Engineer: An arginine juts from a helix beside the strands and loops that make up the rest of this site, on a cold-shock protein from Stenotrophomonas.

The target sequence is: MADTGLFLLSDVFGQEDDSGRLLQVTQVVCRCLECSCRFTGRPNEGLIDLPGGAILSCPKCPNRQAISLARFADFLQKNV

The starting minibinder, 88 residues long, is: DKKILLKLLIELNDDLADLGMKDLNRKLSEFIKVFPDSESEDAFEKLIKILKNFKKEVKKNKKGSKASKESVIKLIDELIKVAKELKN

The predicted pose of the binder on its target:
């Protein structure tokens, strides 16, 4: 699990290139640290794709965070 | 260009999270959400105002190391420069 400061990440799923580099995050299993809501961020349902990152948005409160692909990749290396 | 600016803004947001500055984290995340679709010079002006405010707040921060705060302030200053160049 990884603490981003605003969310606690349990799992990250994404598309990788041929060399195994993360290109896009497609799902994030997490908990909002502001309201304790557990949710799965999916495209247009709490997860917004960005150039070089993604935004997690809590479905229950206004909490949101833009997080870089590098931070998601660090999670995968340490927790897979 | 605008994509490079976005990547640097996301990097700033990672650094703000490391400093524990949650309110700034959320505020920048909201701006980043709407910024890619913005077509106006006003978006760059708004960004510059946000970044100047963030610089003041980072200077007040008591939790971060001096080196971490100096690094973040330098990134904010670079982003202000880039935003001014892109506005024009």
């Amino acid at each position: 699990m990884a603490d981003t400061g605003l969310f606690l990440l349990s799992d990250v799923f994404g598309q990788e290139d041929d060399s195994g580099r993360l290109l896009q995050v497609t799902q994030v299993v997490c908990r909002c640290l502001e309201c304790s809501c557990r949710f799965t961020g999916r495209p247009n349902e709490g997860l917004i794709d960005l150039p070089g990152g993604a935004i997690l948005s809590c479905p229950k409160c206004p909490n949101r965070q833009a997080i870089s692909l590098a931070r998601f990749a660090d999670f995968l290396q340490k927790n897979v | 260009d605008k994509k490079i600016l976005l990547k640097l803004l996301i990097e700033l947001n990672d650094d703000l999270a490391d400093l524990g500055m949650k309110d700034l984290n959320r505020k920048l995340s909201e701006f980043i959400k709407v910024f890619p679709d913005s077509e106006s010079e006003d978006a760059f002006e708004k960004l510059i105002k946000i970044l100047k405010n963030f610089k003041k707040e980072v200077k007040k921060n008591k939790k971060g190391s001096k080196a971490s705060k100096e690094s973040v302030i330098k990134l904010i200053d670079e982003l202000i420069k880039v935003a001014k160049e892109l506005k024009n």

How do they meet?

Analyst: Every complex here is a computed model, and every outcome is a prediction drawn from it, not a measurement. The binder's first helix reaches that arginine, Arg71, along with the target's Ser68 and Pro51. Its second helix lies along the target strand around Arg64 and Ala66. Each step mutates the parent sequence, meaning the best binder so far.

Engineer: The first step is Asn13 to Ser, in helix 1, where the asparagine hydrogen-bonds to the backbone of target Ala66. What happens?

Analyst: Predicted binding is stronger, and Ser13 enters the parent sequence. Serine keeps the bond and also nestles against Ala66, although a few contacts elsewhere are lost. The shorter side chain probably fits better against the strand.

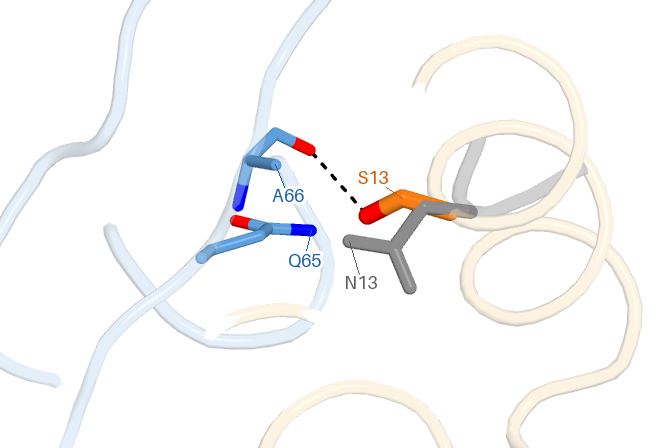
Asn13 to Ser near target Gln65 and Ala66, with the old side chain gray, the new one orange and target residues blue. Here and below, any dashes link polar atoms that lie close in one sampled model; the text counts only contacts that most of the models share.

Engineer: Next come Asp14 to Lys, Ile32 to Thr and Lys33 to Gln. On the target, the aspartate bonds to Ser68 and touches Arg71, the isoleucine meets Leu50 and Ile55, and the lysine meets Ile48 and Ile55.

Analyst: This is a far poorer predicted binder, with no reliable placement on the target. A positive charge beside Arg71 and thinner hydrophobic cover could both hurt, but their effects can't be separated.

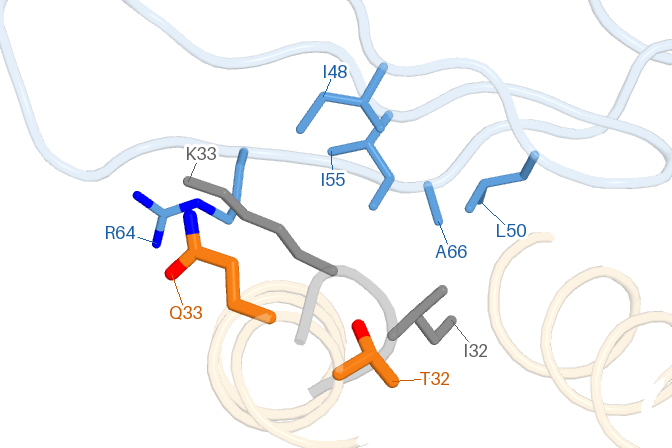
Lys33 to Gln and Ile32 to Thr, overlaid on the parent's pose near target Ile48, Leu50 and Ile55.

Engineer: What about Asn25 to Trp, Arg26 to Asp and Ile32 to Phe, all in helix 2? The first two touch target Leu6, the arginine also pairs with target Glu34, and the isoleucine covers target Leu50 and Ile55.

Analyst: Predicted binding is much weaker, and no dependable complex emerges. The aromatic rings may crowd the interface, while aspartate may repel Glu34.

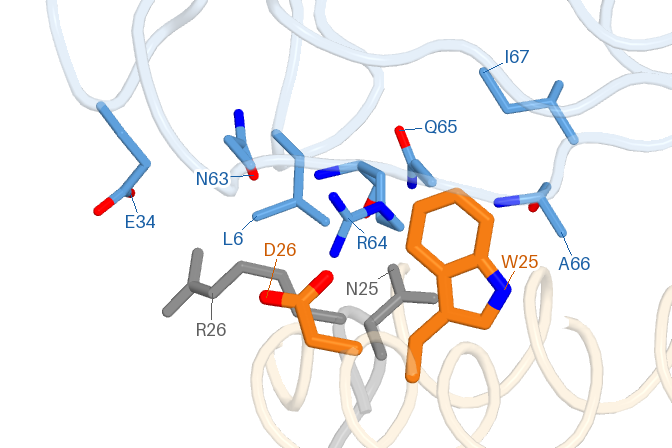
Asn25 to Trp and Arg26 to Asp, overlaid on the parent's pose near target Leu6, Glu34 and Gln65.

Engineer: Take Asp14 to Tyr, Asn25 to Gln and Glu30 to Gln. The originals contact the target at Ser68, Leu6 and Arg64 respectively, the last through a salt bridge.

Analyst: The variant is expected to be a much weaker binder, and its position is uncertain. Two acids facing target arginines disappear together, which plausibly costs electrostatic attraction.

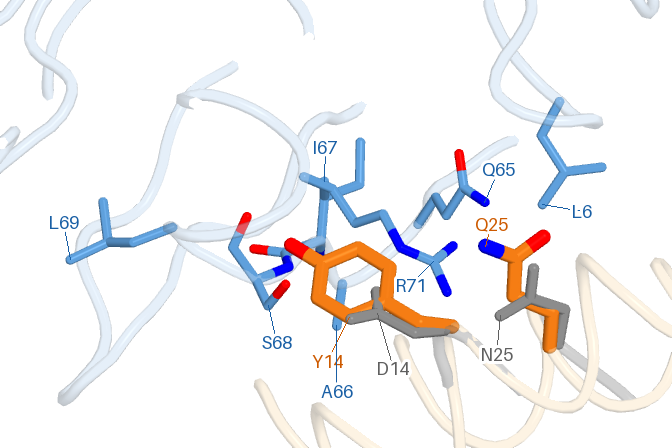
Asp14 to Tyr and Asn25 to Gln, overlaid on the parent's pose near target Leu6, Ser68 and Arg71.

Engineer: Now the binder's own Leu6 to Ala, with Asp18 to Ser and Lys33 to Arg. The leucine touches target Pro51, the aspartate pairs with target Arg71, and the lysine lies across target Ile48 and Ile55.

Analyst: Predicted binding is weaker. Ala6 and Ser18 make no lasting contact, while Arg33 keeps both isoleucines and touches the like-charged target Arg64. Losing a hydrophobic contact and a salt bridge is a likely cause.

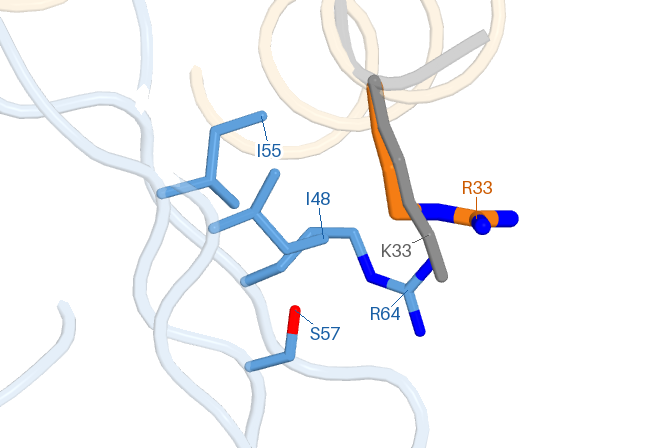
Lys33 to Arg beside target Ile48, Ile55 and Arg64.

Engineer: How about Ser13 to Leu, Asp18 to Glu and Glu30 to Asp? The serine bonds to target Ala66, and the acids pair with target Arg71 and Arg64.

Analyst: That gives a far poorer predicted binder, without a trustworthy binding mode. Charges are preserved, so I suspect geometry: leucine's bulky side chain cannot hydrogen-bond, and both acids change their reach.

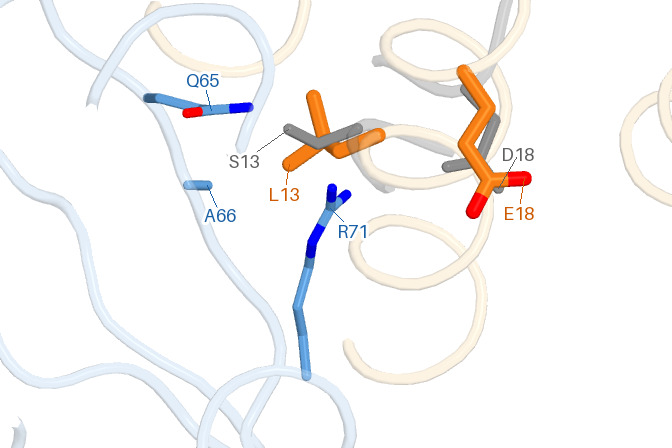
Ser13 to Leu and Asp18 to Glu near target Gln65, Ala66 and Arg71.

Engineer: Then Lys7 to Glu, Ser13 to Met and Lys22 to Arg, at positions touching the target's Pro51, Ala66 and Leu6 respectively?

Analyst: Predicted binding is far weaker, and the binder finds no convincing position. Another large residue replaces Ser13, which suggests that space there is tight, though the other mutations may contribute.

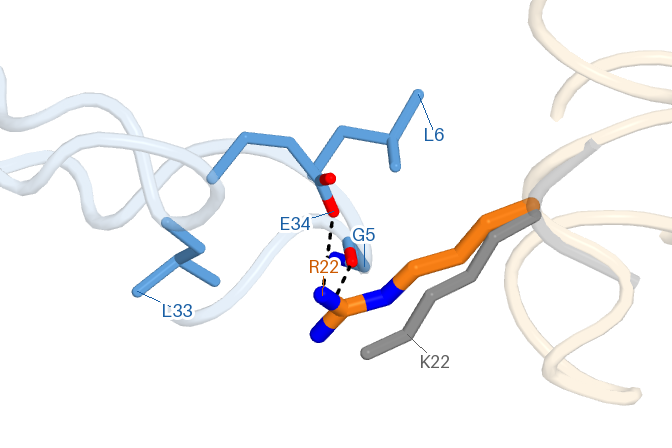
Lys22 to Arg near target Gly5, Leu6 and Glu34.

Engineer: What does Asn53 to Ser do? That helix 3 residue has no regular partner on the target.

Analyst: Predicted binding is essentially unchanged, and the parent sequence stays. Serine doesn't engage the target either, which is presumably why.

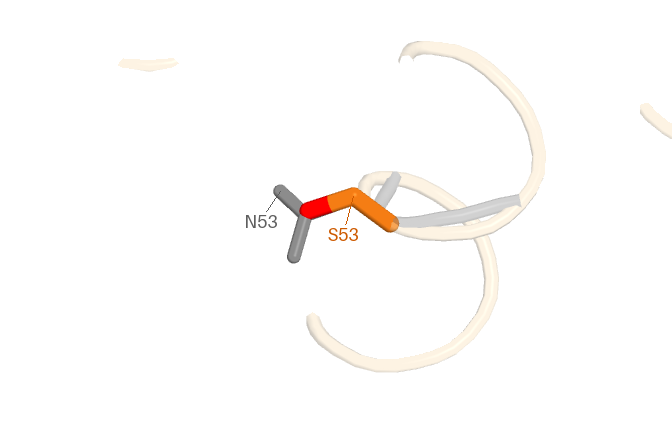
Asn53 to Ser, with no target residue near enough to draw.

Engineer: And Asp14 to Gln alone? The aspartate hydrogen-bonds to both the backbone and side chain of target Ser68, and rests against target Arg71.

Analyst: It is expected to be a much weaker binder, with no reliable docking arrangement. This step isolates position 14. A short carboxylate seems well suited to accepting bonds from Ser68 beside a positive arginine, whereas glutamine is longer and neutral.

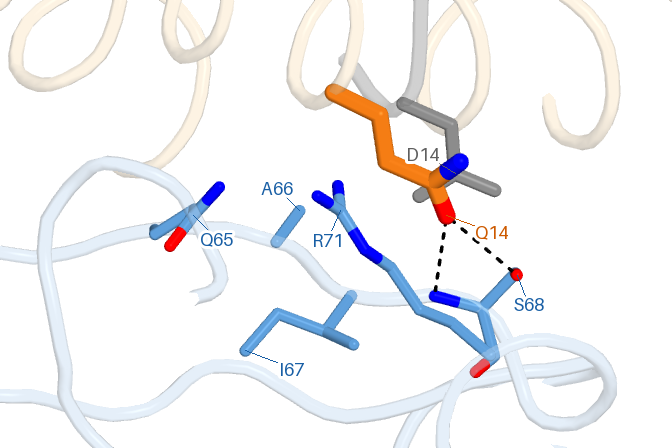
Asp14 to Gln near target Ile67, Ser68 and Arg71.

Engineer: Consider Lys7 to Gln, Ile10 to Val and Glu30 to Lys. On the target, the lysine touches Pro51, the isoleucine meets Leu50 and Ser68, and the glutamate pairs with Arg64.

Analyst: Predicted binding is much weaker. All three new residues keep those neighbours, but the salt bridge is gone, and binder Ser29 loses its snug fit against target Ala66. Repulsion between Lys30 and Arg64 is a reasonable suspect, though it isn't isolated.

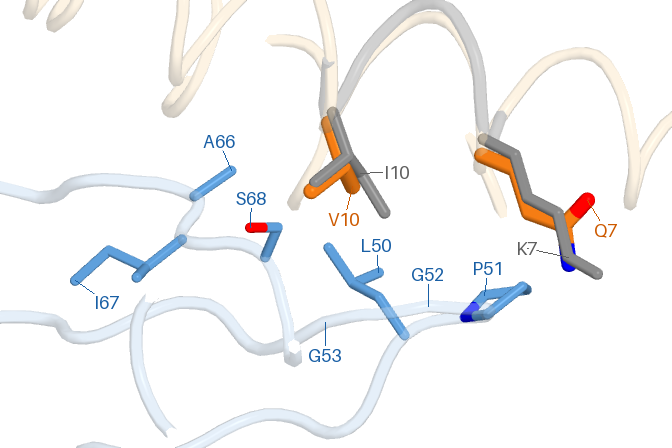
Ile10 to Val and Lys7 to Gln near target Leu50, Pro51 and Ser68.

Engineer: What of Arg26 to Val by itself? The arginine lies against target Leu6 and Asn63 and forms a salt bridge with target Glu34.

Analyst: The result is a poorer predicted binder. Valine only grazes the target's Leu6, Pro62, Asn63 and Arg64, and some contacts elsewhere lapse. Binder Lys22 picks up Glu34, but apparently can't replace what arginine's reach and charge provide.

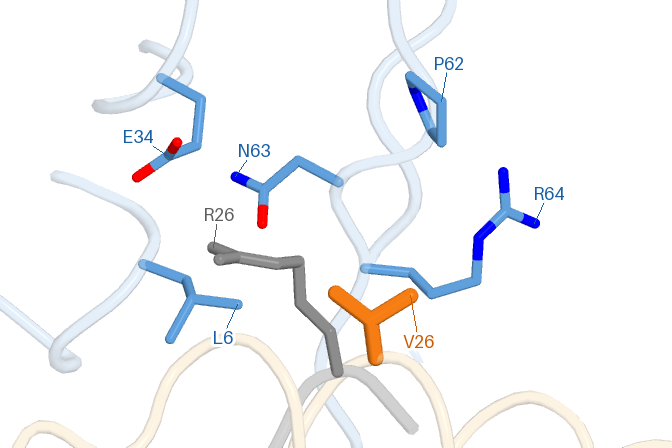
Arg26 to Val near target Leu6, Glu34 and Asn63.

Engineer: Next are binder Leu6 to Val, Asp14 to Glu and Lys22 to Arg. These currently touch the target at Pro51, at Ser68 and Arg71, and at Leu6.

Analyst: Predicted binding is far weaker. Yet Val6 still meets Pro51, Glu14 keeps the Ser68 bonds, and Arg22 adds a bond to target Gly5's backbone and a salt bridge to target Glu34. Binder Arg26 and Ser29 lose some packing, but the contacts don't explain so large a drop.

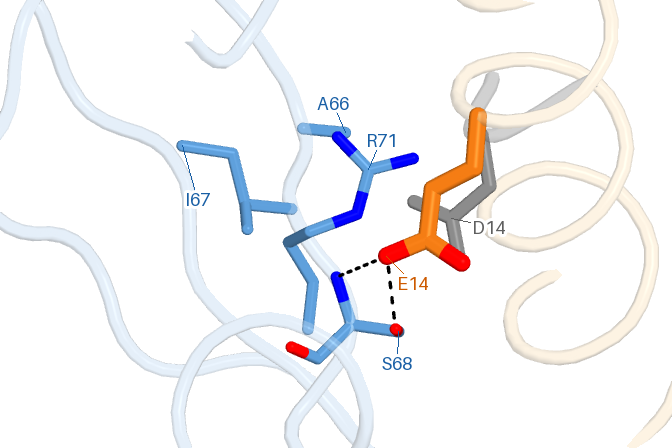
Asp14 to Glu near target Ile67, Ser68 and Arg71.

Engineer: How do Ile10 to Val, Glu30 to Asn and Pro36 to His fare? The isoleucine meets target Leu50 and Ser68, the glutamate pairs with target Arg64, and the proline, in helix 2, has no consistent contact.

Analyst: This is a better predicted binder, and all three mutations join the parent sequence. Val10 keeps its partners, Asn30 hydrogen-bonds to Arg64, and His36 reaches Leu50. Binder Lys33 now rests against Arg64 without their charges crowding. Extra cover for Leu50 and eased repulsion may help, but no single mutation can take the credit.

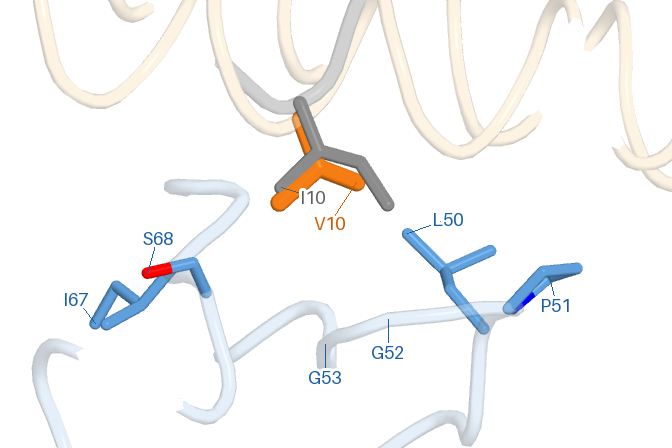
Ile10 to Val near target Leu50, Pro51 and Ser68.

Engineer: From there, Lys33 to Glu, Leu47 to Ala and Glu57 to Ala? The lysine touches target Ile48, Ile55 and Arg64, while the other two, in helix 3, have no stable target contact.

Analyst: Predicted binding is about the same, so none is kept. Glu33 retains both isoleucines and forms a salt bridge with Arg64, and the alanines stay uninvolved. Perhaps the carbon chain at position 33 matters more than its charge.

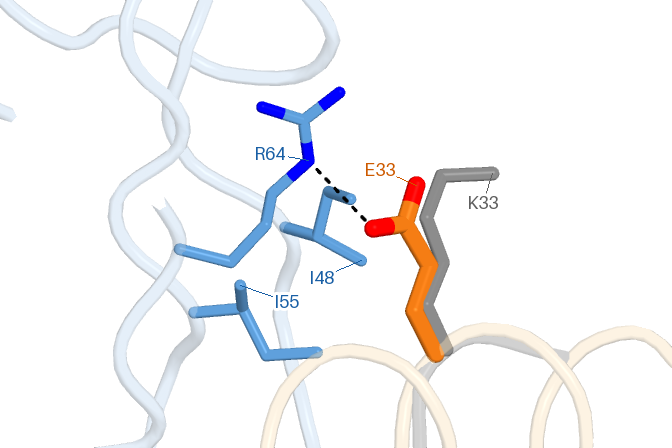
Lys33 to Glu beside target Ile48, Ile55 and Arg64.

Engineer: What about Lys3 to Arg, early in helix 1, where the lysine leans on target Pro51?

Analyst: It is expected to be a comparable binder, and Lys3 stays. Arginine makes the same contact, so either long side chain seems adequate.

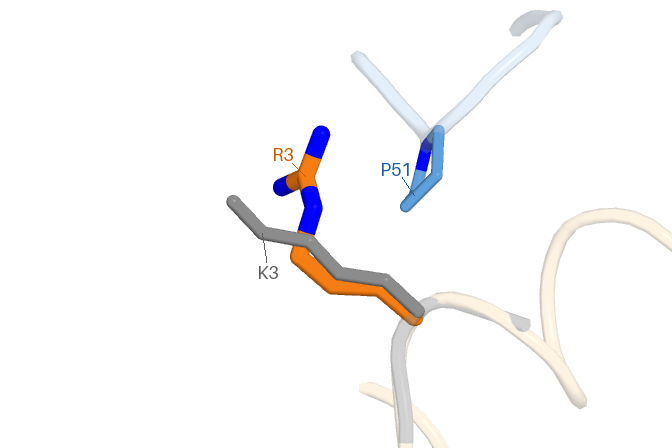
Lys3 to Arg beside target Pro51.

Engineer: And Leu86 to Ile, in helix 4, where the leucine makes no persistent target contact?

Analyst: Predicted binding holds level, and the mutation isn't carried forward. Isoleucine also stays off the interface. Binder Arg26 gains packing against target Glu34, with no evident benefit.

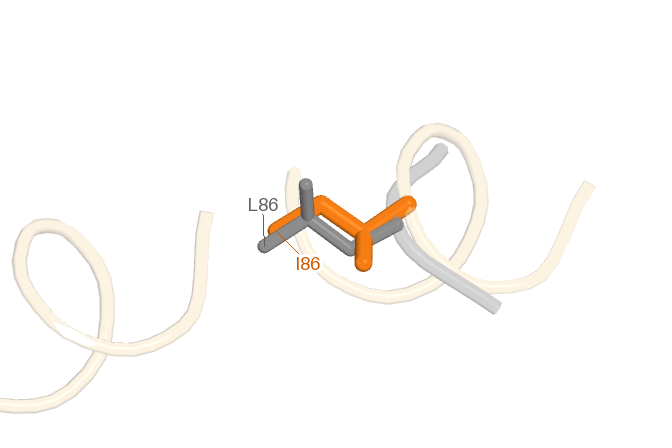
Leu86 to Ile, with no target residue within drawing range.

Engineer: Does Ser71 to Lys matter? This binder serine, also in helix 4, lacks a steady target partner.

Analyst: There is no appreciable change in predicted binding, and the parent sequence stands. Lysine finds no partner either, probably because it is too far away.

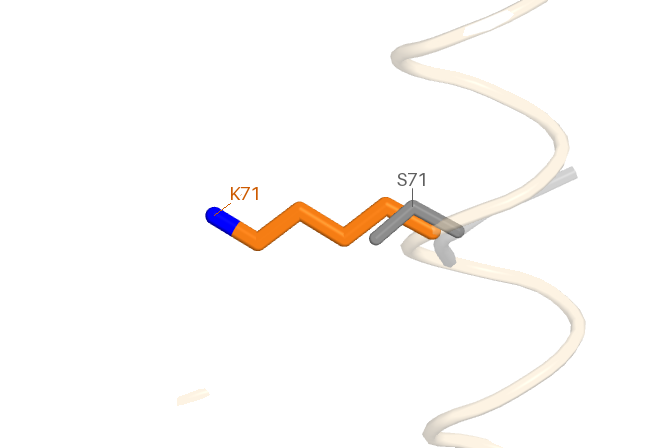
Binder Ser71 to Lys, with no target residue close enough to show.

Engineer: Which design is best overall, then?

Analyst: The one carrying Asn13 to Ser, Ile10 to Val, Glu30 to Asn and Pro36 to His. It is expected to be a much stronger binder than the starting design, and its interface is modelled with confidence.

Its sequence is: DKKILLKLLVELSDDLADLGMKDLNRKLSNFIKVFHDSESEDAFEKLIKILKNFKKEVKKNKKGSKASKESVIKLIDELIKVAKELKN

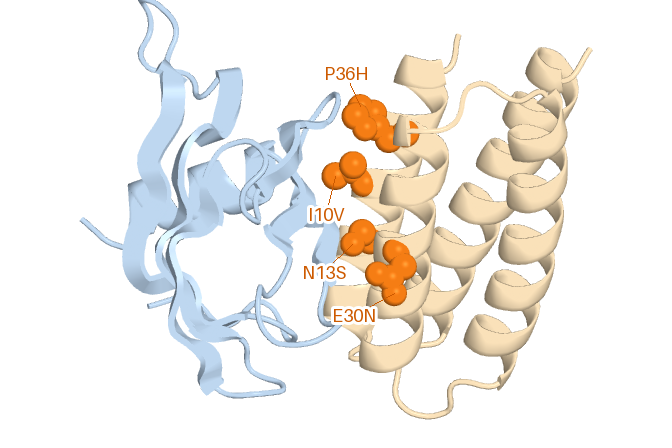
The whole final complex, with the target pale blue, the binder pale orange and side chains that differ from the start as orange spheres.

Engineer: What does this target want from a binder?

Analyst: The predictions favor short polar side chains that hydrogen-bond to its exposed strand: binder Ser13 and Ser29 to the backbone of target Ala66, and binder Asp14 to target Ser68. Around them, they favor complementary charges, with binder Asp18 facing target Arg71 and the long binder Arg26 reaching target Glu34. Binder position 30 can meet target Arg64 with either an acid or asparagine.

They also favor covering the target's hydrophobic patches. Binder Val10, Ile32 and His36 surround target Leu50, binder Leu6 meets target Pro51, and a long side chain at binder position 33, apparently of either charge, spans target Ile48 and Ile55.

Single mutations give the clearest predicted support for Ser13, Asp14 and Arg26, so avoid a longer neutral residue at 14 or a short hydrophobic one at 26. Combined mutations argue more tentatively against bulk at 13, a positive charge at 30, and trimming the binder's side chains at 6 and 18.